Student: What surface does this minibinder cover on its target, an iron chaperone from Enterococcus?

Tutor: It covers a patch of strands and loops, rich in aromatic side chains and edged with lysines.

Student: Here is the target: MDAYLHAQPLARQEILTKVRQLIRQGAPEAIEKISYGMPTFWQGENVVHFANFKHHLGFYPTPEAISHFANQLTDYKTSKGAVQFPYSQAIPYELIGDITRWKVAQMEKK

And here is the starting binder: QPQFPWADPDTSRGIVRDLFVELKRMRPEREAGRLYRAFLNARSTSEERRAAQAIAELYARAAARERRRARRRSSSSSSSR

Tutor: All the structures and binding effects we discuss come from computation, not measurement. Each variant makes replacements in the binder and is compared with the running best, initially this design.

Student: What happens with threonine 11 to lysine, isoleucine 15 to leucine, arginine 25 to leucine and glutamate 66 to aspartate?

Tutor: The predicted effect is strongly negative, and no reliable pose emerges. In the first helix, Ile15 originally nestles against the target's Tyr36, Met38, His49 and Tyr60; in the third, Glu66 forms a salt bridge with target Lys54. Disturbing either could matter.

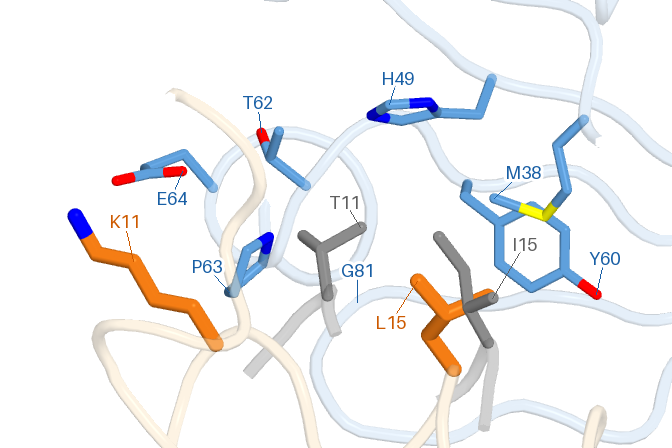
Isoleucine 15 to leucine and threonine 11 to lysine near target Met38, His49 and Tyr60, with old side chains gray, new ones orange and target residues blue. These views use one predicted model apiece and draw its polar contacts as dashes; the text counts only contacts that most of the models share.

Student: And alanine 7 to glutamine, isoleucine 15 to arginine, glutamate 22 to proline and glutamate 66 to tryptophan?

Tutor: This comes out far behind in the prediction, with no trustworthy pose. Arginine may bring charge into Ile15's largely nonpolar site, and proline may distort the helix where Glu22 meets target Phe53.

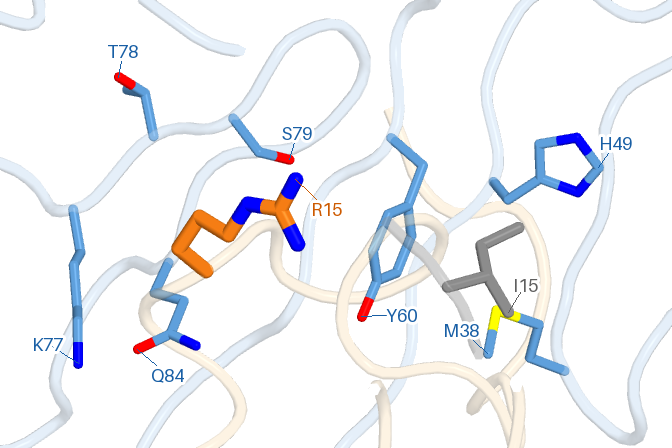
Isoleucine 15 to arginine, laid onto the earlier pose, near target Met38, His49 and Tyr60.

Student: What about tryptophan 6 to phenylalanine, isoleucine 15 to threonine, aspartate 18 to glutamate and tyrosine 59 to valine?

Tutor: They are predicted to weaken binding greatly, leaving the pose uncertain. Three side chains shrink, probably costing contact around target Tyr36 and Phe53. Lengthening Asp18 may also upset its hydrogen bonds to target Tyr60 and Gln84.

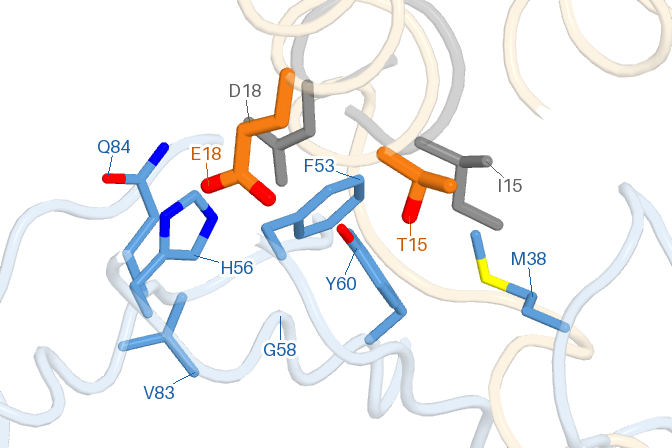
Aspartate 18 to glutamate and isoleucine 15 to threonine, laid onto the earlier pose, near target Met38, Phe53 and Tyr60.

Student: In the N-terminal loop, how about phenylalanine 4 to tryptophan and proline 5 to leucine?

Tutor: The pair is predicted to boost binding and becomes the running best. Phe4 had no lasting contact, whereas Trp4 lies against target Ser35 and Tyr36. Leu5 keeps proline's backbone hydrogen bonds to target Ser35 and Asn46 and also reaches Thr40 and Trp42. The binder's Ser12 gains a hydrogen bond to Tyr36. Broader nonpolar coverage plausibly helps.

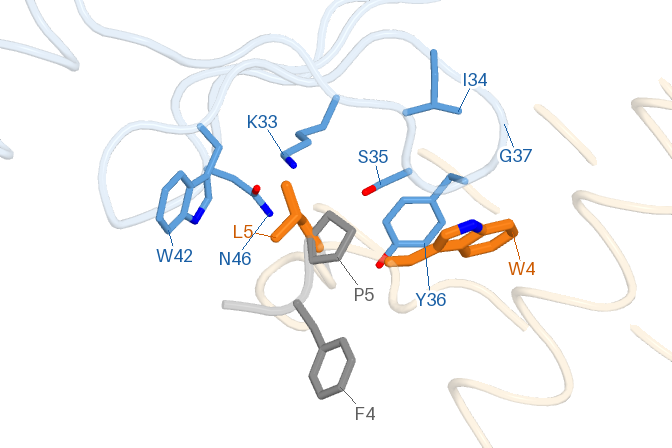
Proline 5 to leucine and phenylalanine 4 to tryptophan, with target Ser35, Tyr36 and Trp42.

Student: What of tryptophan 6 to arginine, threonine 11 to phenylalanine, serine 12 to tyrosine and isoleucine 15 to tryptophan?

Tutor: This variant is much less likely to bind, by the model, and has no dependable pose. Three new aromatics may crowd the helix face toward target Tyr36 and His49, and Ser12's hydrogen-bonding hydroxyl is displaced.

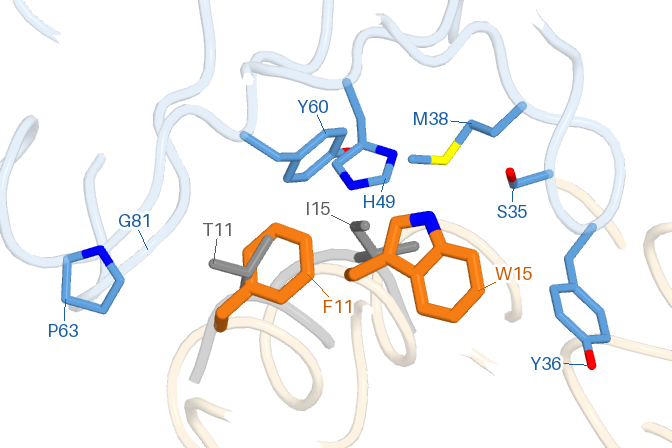
Isoleucine 15 to tryptophan and threonine 11 to phenylalanine, with target Tyr36, His49 and Tyr60.

Student: And leucine 19 to isoleucine with alanine 56 to lysine?

Tutor: They come out behind in the prediction. Ile19 keeps target Phe53 and adds Met38, while Lys56, in the third helix, keeps target Tyr36 and adds Gly37. Trp4 shifts toward target Lys33 and Trp42. These contacts don't explain the decline.

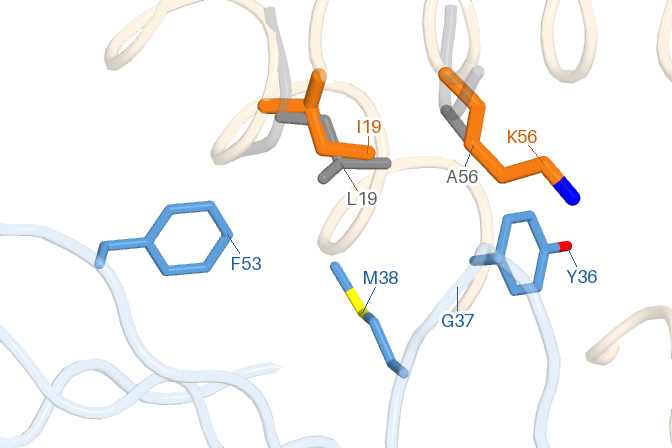
Leucine 19 to isoleucine and alanine 56 to lysine, with target Tyr36, Gly37, Met38 and Phe53.

Student: Suppose we take leucine 5 to alanine, aspartate 8 to serine, aspartate 10 to glycine and threonine 11 to serine?

Tutor: Predicted binding diminishes sharply, and the model cannot place the binder confidently. Trimming may sacrifice Leu5's contact with target Trp42 and the aspartates' contacts with target Pro63. Glycine could also loosen the helix.

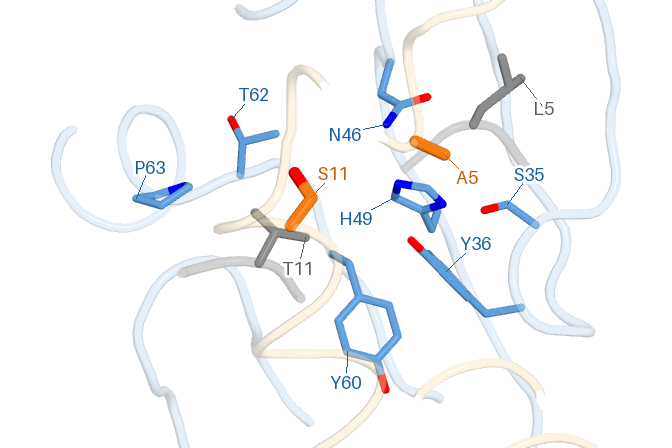
Leucine 5 to alanine and threonine 11 to serine, with target Ser35, Asn46 and His49.

Student: How do tryptophan 4 to phenylalanine, leucine 5 to phenylalanine, glycine 14 to aspartate and arginine 25 to tyrosine fare?

Tutor: Their predicted effect is negative. Phe4 loses Trp4's contacts, Phe5 misses target Thr40, and the binder's Asp18 loses its bond to target Gln84. Tyr25 makes no lasting contact. Asp14 gains hydrogen bonds to the target loop from Ser79 to Ala82, but the losses apparently outweigh them.

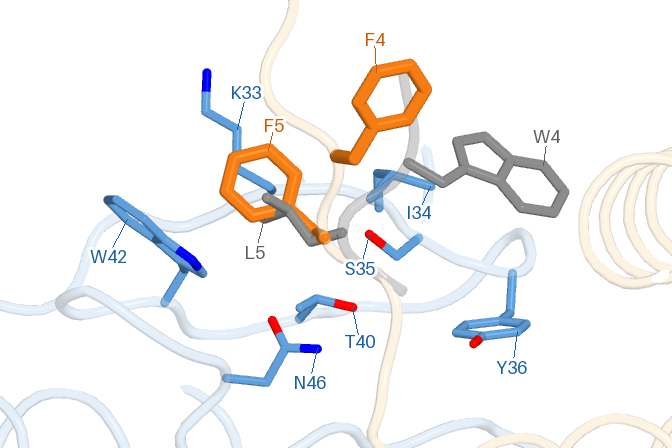
Leucine 5 to phenylalanine and tryptophan 4 to phenylalanine, with target Lys33, Tyr36, Thr40 and Trp42.

Student: And leucine 5 to isoleucine with isoleucine 15 to proline?

Tutor: The variant falls far behind in the prediction, without a credible pose. Proline lacks the amide hydrogen a helix needs and may deform the contact with target Met38 and Tyr60. Ile5's share is unknown.

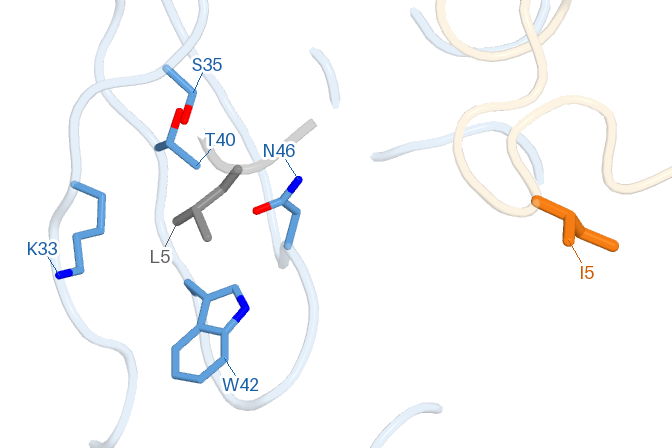
Leucine 5 to isoleucine, laid onto the earlier pose, near target Lys33, Thr40 and Trp42.

Student: What about leucine 5 to methionine, alanine 7 to lysine, aspartate 18 to glutamate and glutamate 22 to glutamine?

Tutor: Binding is predicted to weaken considerably. Met5 touches target Tyr36 but loses Leu5's backbone bonds, and Lys7 leaves Tyr36 for target Glu45, suggesting a dislodged loop. Glu18 trades its bond to target Tyr60 for one to His56, while Gln22 stays on target Phe53.

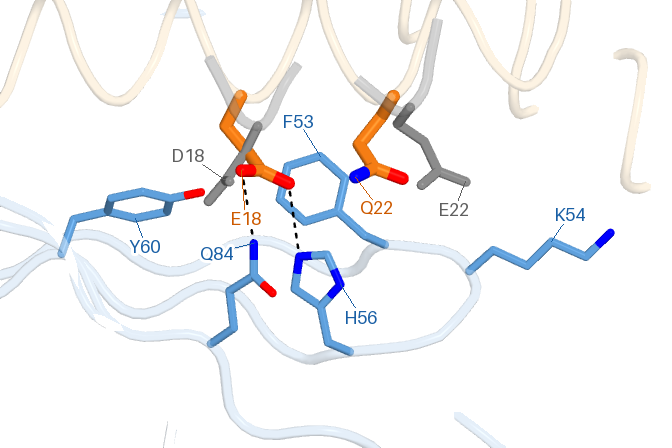
Aspartate 18 to glutamate and glutamate 22 to glutamine, with target Phe53, His56 and Tyr60.

Student: Then tryptophan 6 to tyrosine, glycine 14 to aspartate, arginine 25 to histidine and alanine 56 to serine?

Tutor: The predicted effect is positive, giving a new running best. Where Gly14 only grazed the target, Asp14 hydrogen-bonds to its Ser79 and the backbone of Lys80, Gly81 and Ala82; carboxylates suit such loop amides. Ser56 adds a bond to target Tyr36's backbone. Tyr6 touches less than Trp6 did, and His25 stays clear. Trp4 moves onto target Lys33 and Trp42, its backbone bonding to Asn46. Asp14 also appeared in a losing variant, so it guarantees nothing alone.

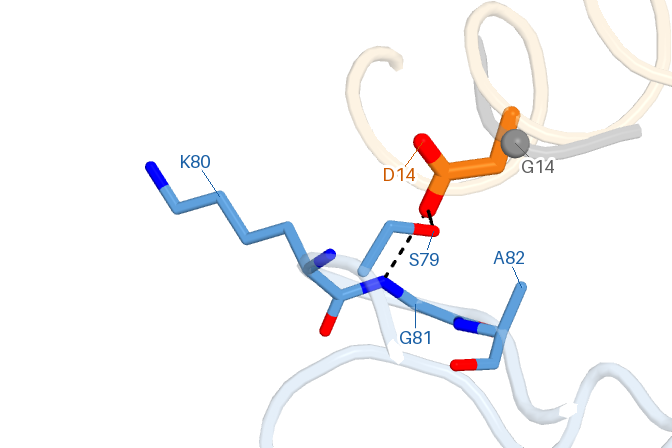
Glycine 14 to aspartate, with target Ser79, Lys80, Gly81 and Ala82.

Student: How about glutamine 3 to arginine, aspartate 10 to valine, aspartate 14 to glutamate and leucine 19 to isoleucine?

Tutor: The model makes this far less likely to bind. Glu14 keeps the bond to target Ser79 but loses the backbone bonds, perhaps through its extra length. Val10 cannot keep Asp10's salt bridge to target Lys80, and beside Arg3, Trp4 loses its hold on target Lys33 and Trp42.

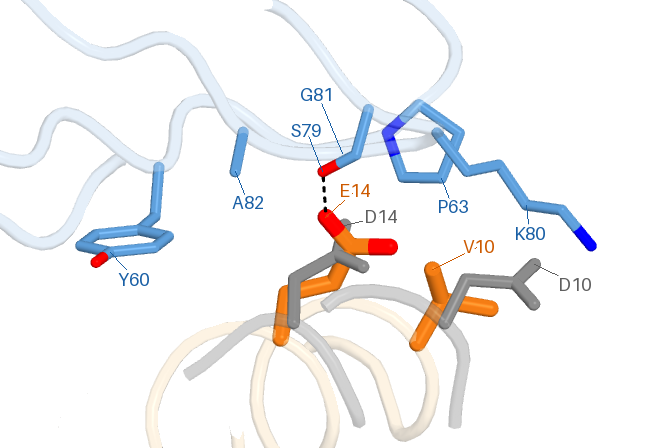
Aspartate 14 to glutamate and aspartate 10 to valine, with target Pro63, Ser79 and Lys80.

Student: And glutamate 29 to glycine with alanine 60 to valine?

Tutor: These are predicted to strengthen binding, and both enter the running best. Loop position 29 stays away from the target, and Val60, in the third helix, merely brushes target Gly37. The binder's Glu22 gains a hydrogen bond to target Lys54's backbone, but the contacts explain little, so the benefit may be indirect.

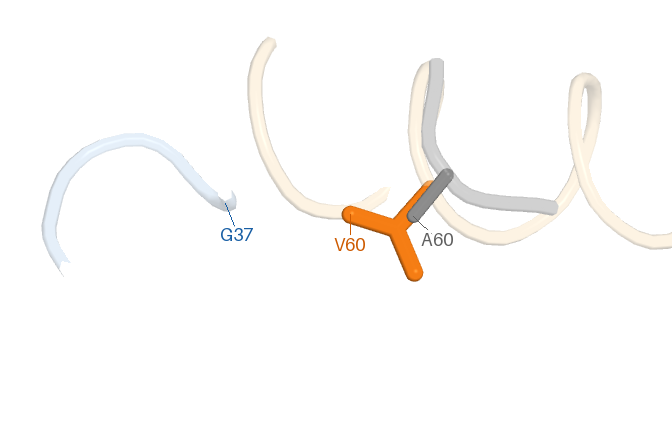
Alanine 60 to valine, with target Gly37.

Student: What happens with aspartate 18 to arginine and arginine 67 to isoleucine?

Tutor: The predicted effect is heavily negative, and the binder sits differently. Arg18 bonds to target Gln8, abandoning Asp18's place by Phe53 and Tyr60. Ile67 loses Arg67's contacts with target Ala7, Gln8 and Pro9. Either original residue may help orient the binder.

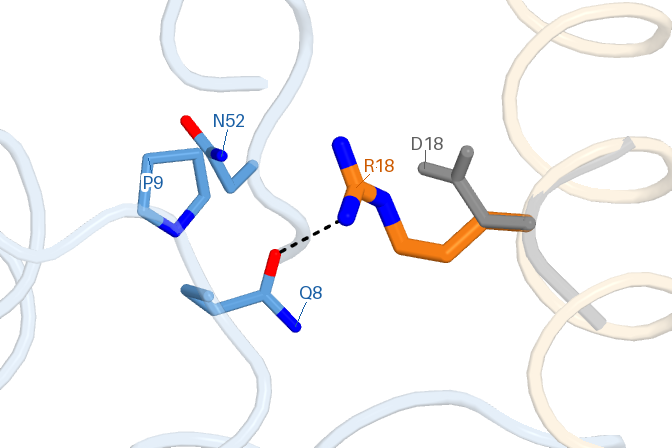
Aspartate 18 to arginine, with the old binder laid onto the new pose, near target Gln8, Pro9 and Asn52.

Student: What of tryptophan 4 to glutamine, tyrosine 6 to isoleucine, aspartate 10 to isoleucine and threonine 11 to tyrosine?

Tutor: They are predicted to diminish binding substantially. Tyr11 gains hydrogen bonds to target His49 and Tyr60, but Gln4 and Ile6 detach, Ile10 loses target Pro63, and the binder's Ala7 leaves target Tyr36. The new bonds seemingly cannot offset a released loop.

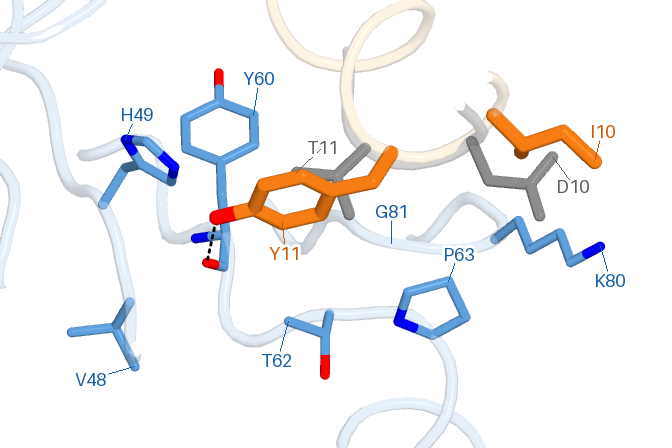
Threonine 11 to tyrosine and aspartate 10 to isoleucine, with target His49, Tyr60, Pro63 and Lys80.

Student: And tryptophan 4 to serine, aspartate 8 to histidine, valine 60 to serine and arginine 67 to methionine?

Tutor: This lands far behind in the prediction. His8 settles against target Pro63, but Ser4 and Ser60 make no lasting contact. Met67 keeps Arg67's neighbors without its hydrogen bond to target Ala7's backbone. Losing these holds probably adds up.

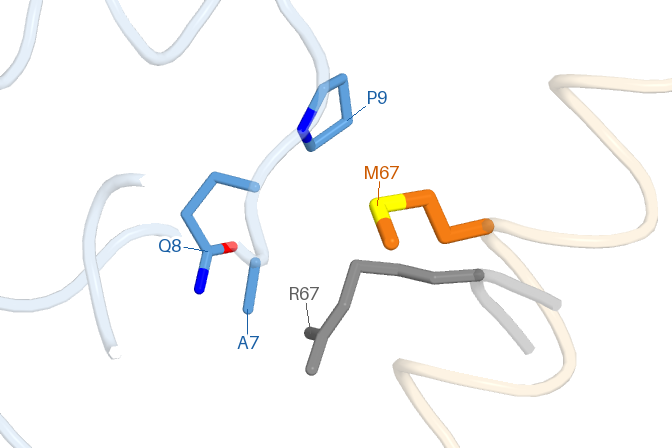
Arginine 67 to methionine, with target Ala7, Gln8 and Pro9.

Student: How about glutamate 22 to glutamine and alanine 52 to phenylalanine?

Tutor: Expect much weaker binding, by the model. Gln22 keeps target Phe53 but loses the bond to Lys54's backbone. Phe52, in the third helix, presses on target Tyr36, while the binder's Ala7 and Ser12 lose their bonds to that tyrosine, suggesting crowding.

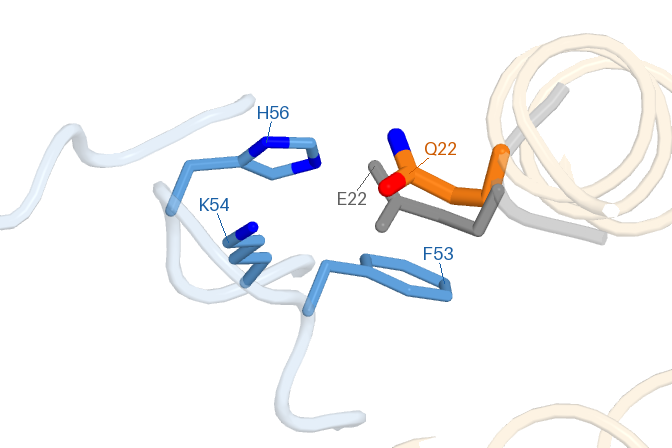
Glutamate 22 to glutamine, with target Phe53, Lys54 and His56.

Student: And tryptophan 4 to phenylalanine with aspartate 14 to serine?

Tutor: The variant is less likely to bind, by the model. Phe4 shifts to target Ser35 and Tyr36, and the binder's Leu5 takes over Lys33 and Trp42, perhaps partly compensating. Ser14 keeps the bond to target Ser79 but none of Asp14's bonds to that loop's backbone.

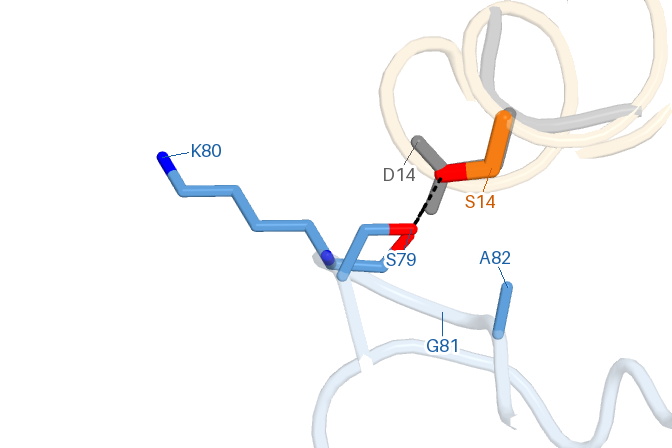
Aspartate 14 to serine, with target Ser79, Lys80, Gly81 and Ala82.

Student: What about leucine 5 to arginine, tyrosine 6 to arginine, serine 56 to aspartate and valine 60 to glutamine?

Tutor: The predicted effect is severely negative. Neither arginine engages, and Trp4 comes off target Lys33, Trp42 and Asn46, possibly through charge repulsion near that lysine. Asp56 slips from target Tyr36 to Gly37, which Gln60 only skims.

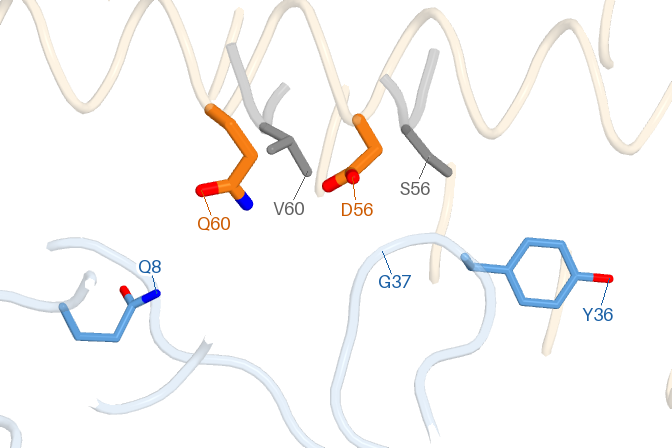
Serine 56 to aspartate and valine 60 to glutamine, with target Gln8, Tyr36 and Gly37.

Student: Which design is best overall?

Tutor: The one carrying Trp4, Leu5, Tyr6, Asp14, His25, Gly29, Ser56 and Val60 comes out far ahead of the start in the prediction, with a confidently modelled interface: QPQWLYADPDTSRDIVRDLFVELKHMRPGREAGRLYRAFLNARSTSEERRAAQAISELYVRAAARERRRARRRSSSSSSSR

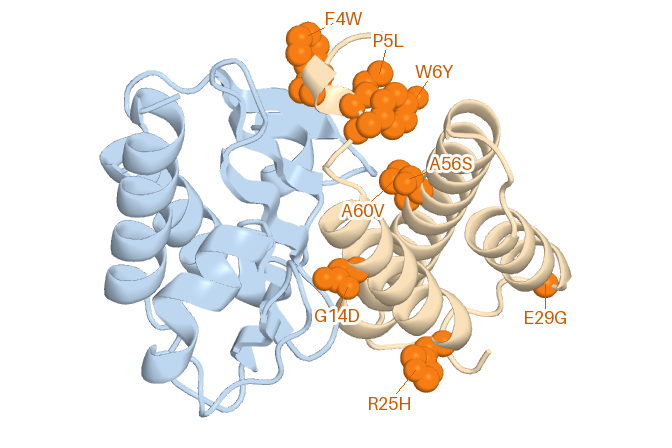
The final complex, with target pale blue, binder pale orange and side chains differing from the start as orange spheres.

Student: So what does this target want?

Tutor: Replacements always came in groups, so individual roles are inferred. The predictions favor tryptophan at binder position 4, against target Lys33 and Trp42, and small residues at 7, 12, 52 and 56 around target Tyr36. They favor isoleucine at 15, against target Tyr36, Met38, His49 and Tyr60, with short carboxylates on either side: Asp14 for the target's Ser79 loop and Asp18 for its Tyr60. The binder's Leu19, Glu22 and Tyr59 cover target Phe53, Asp10 lies by target Pro63 and Lys80, and Arg67 bonds to target Ala7's backbone.

They disfavor small polar residues at binder position 4, added positive charge in that loop, prolines within the first helix, longer side chains at 14 or 18, and bulk that crowds target Tyr36.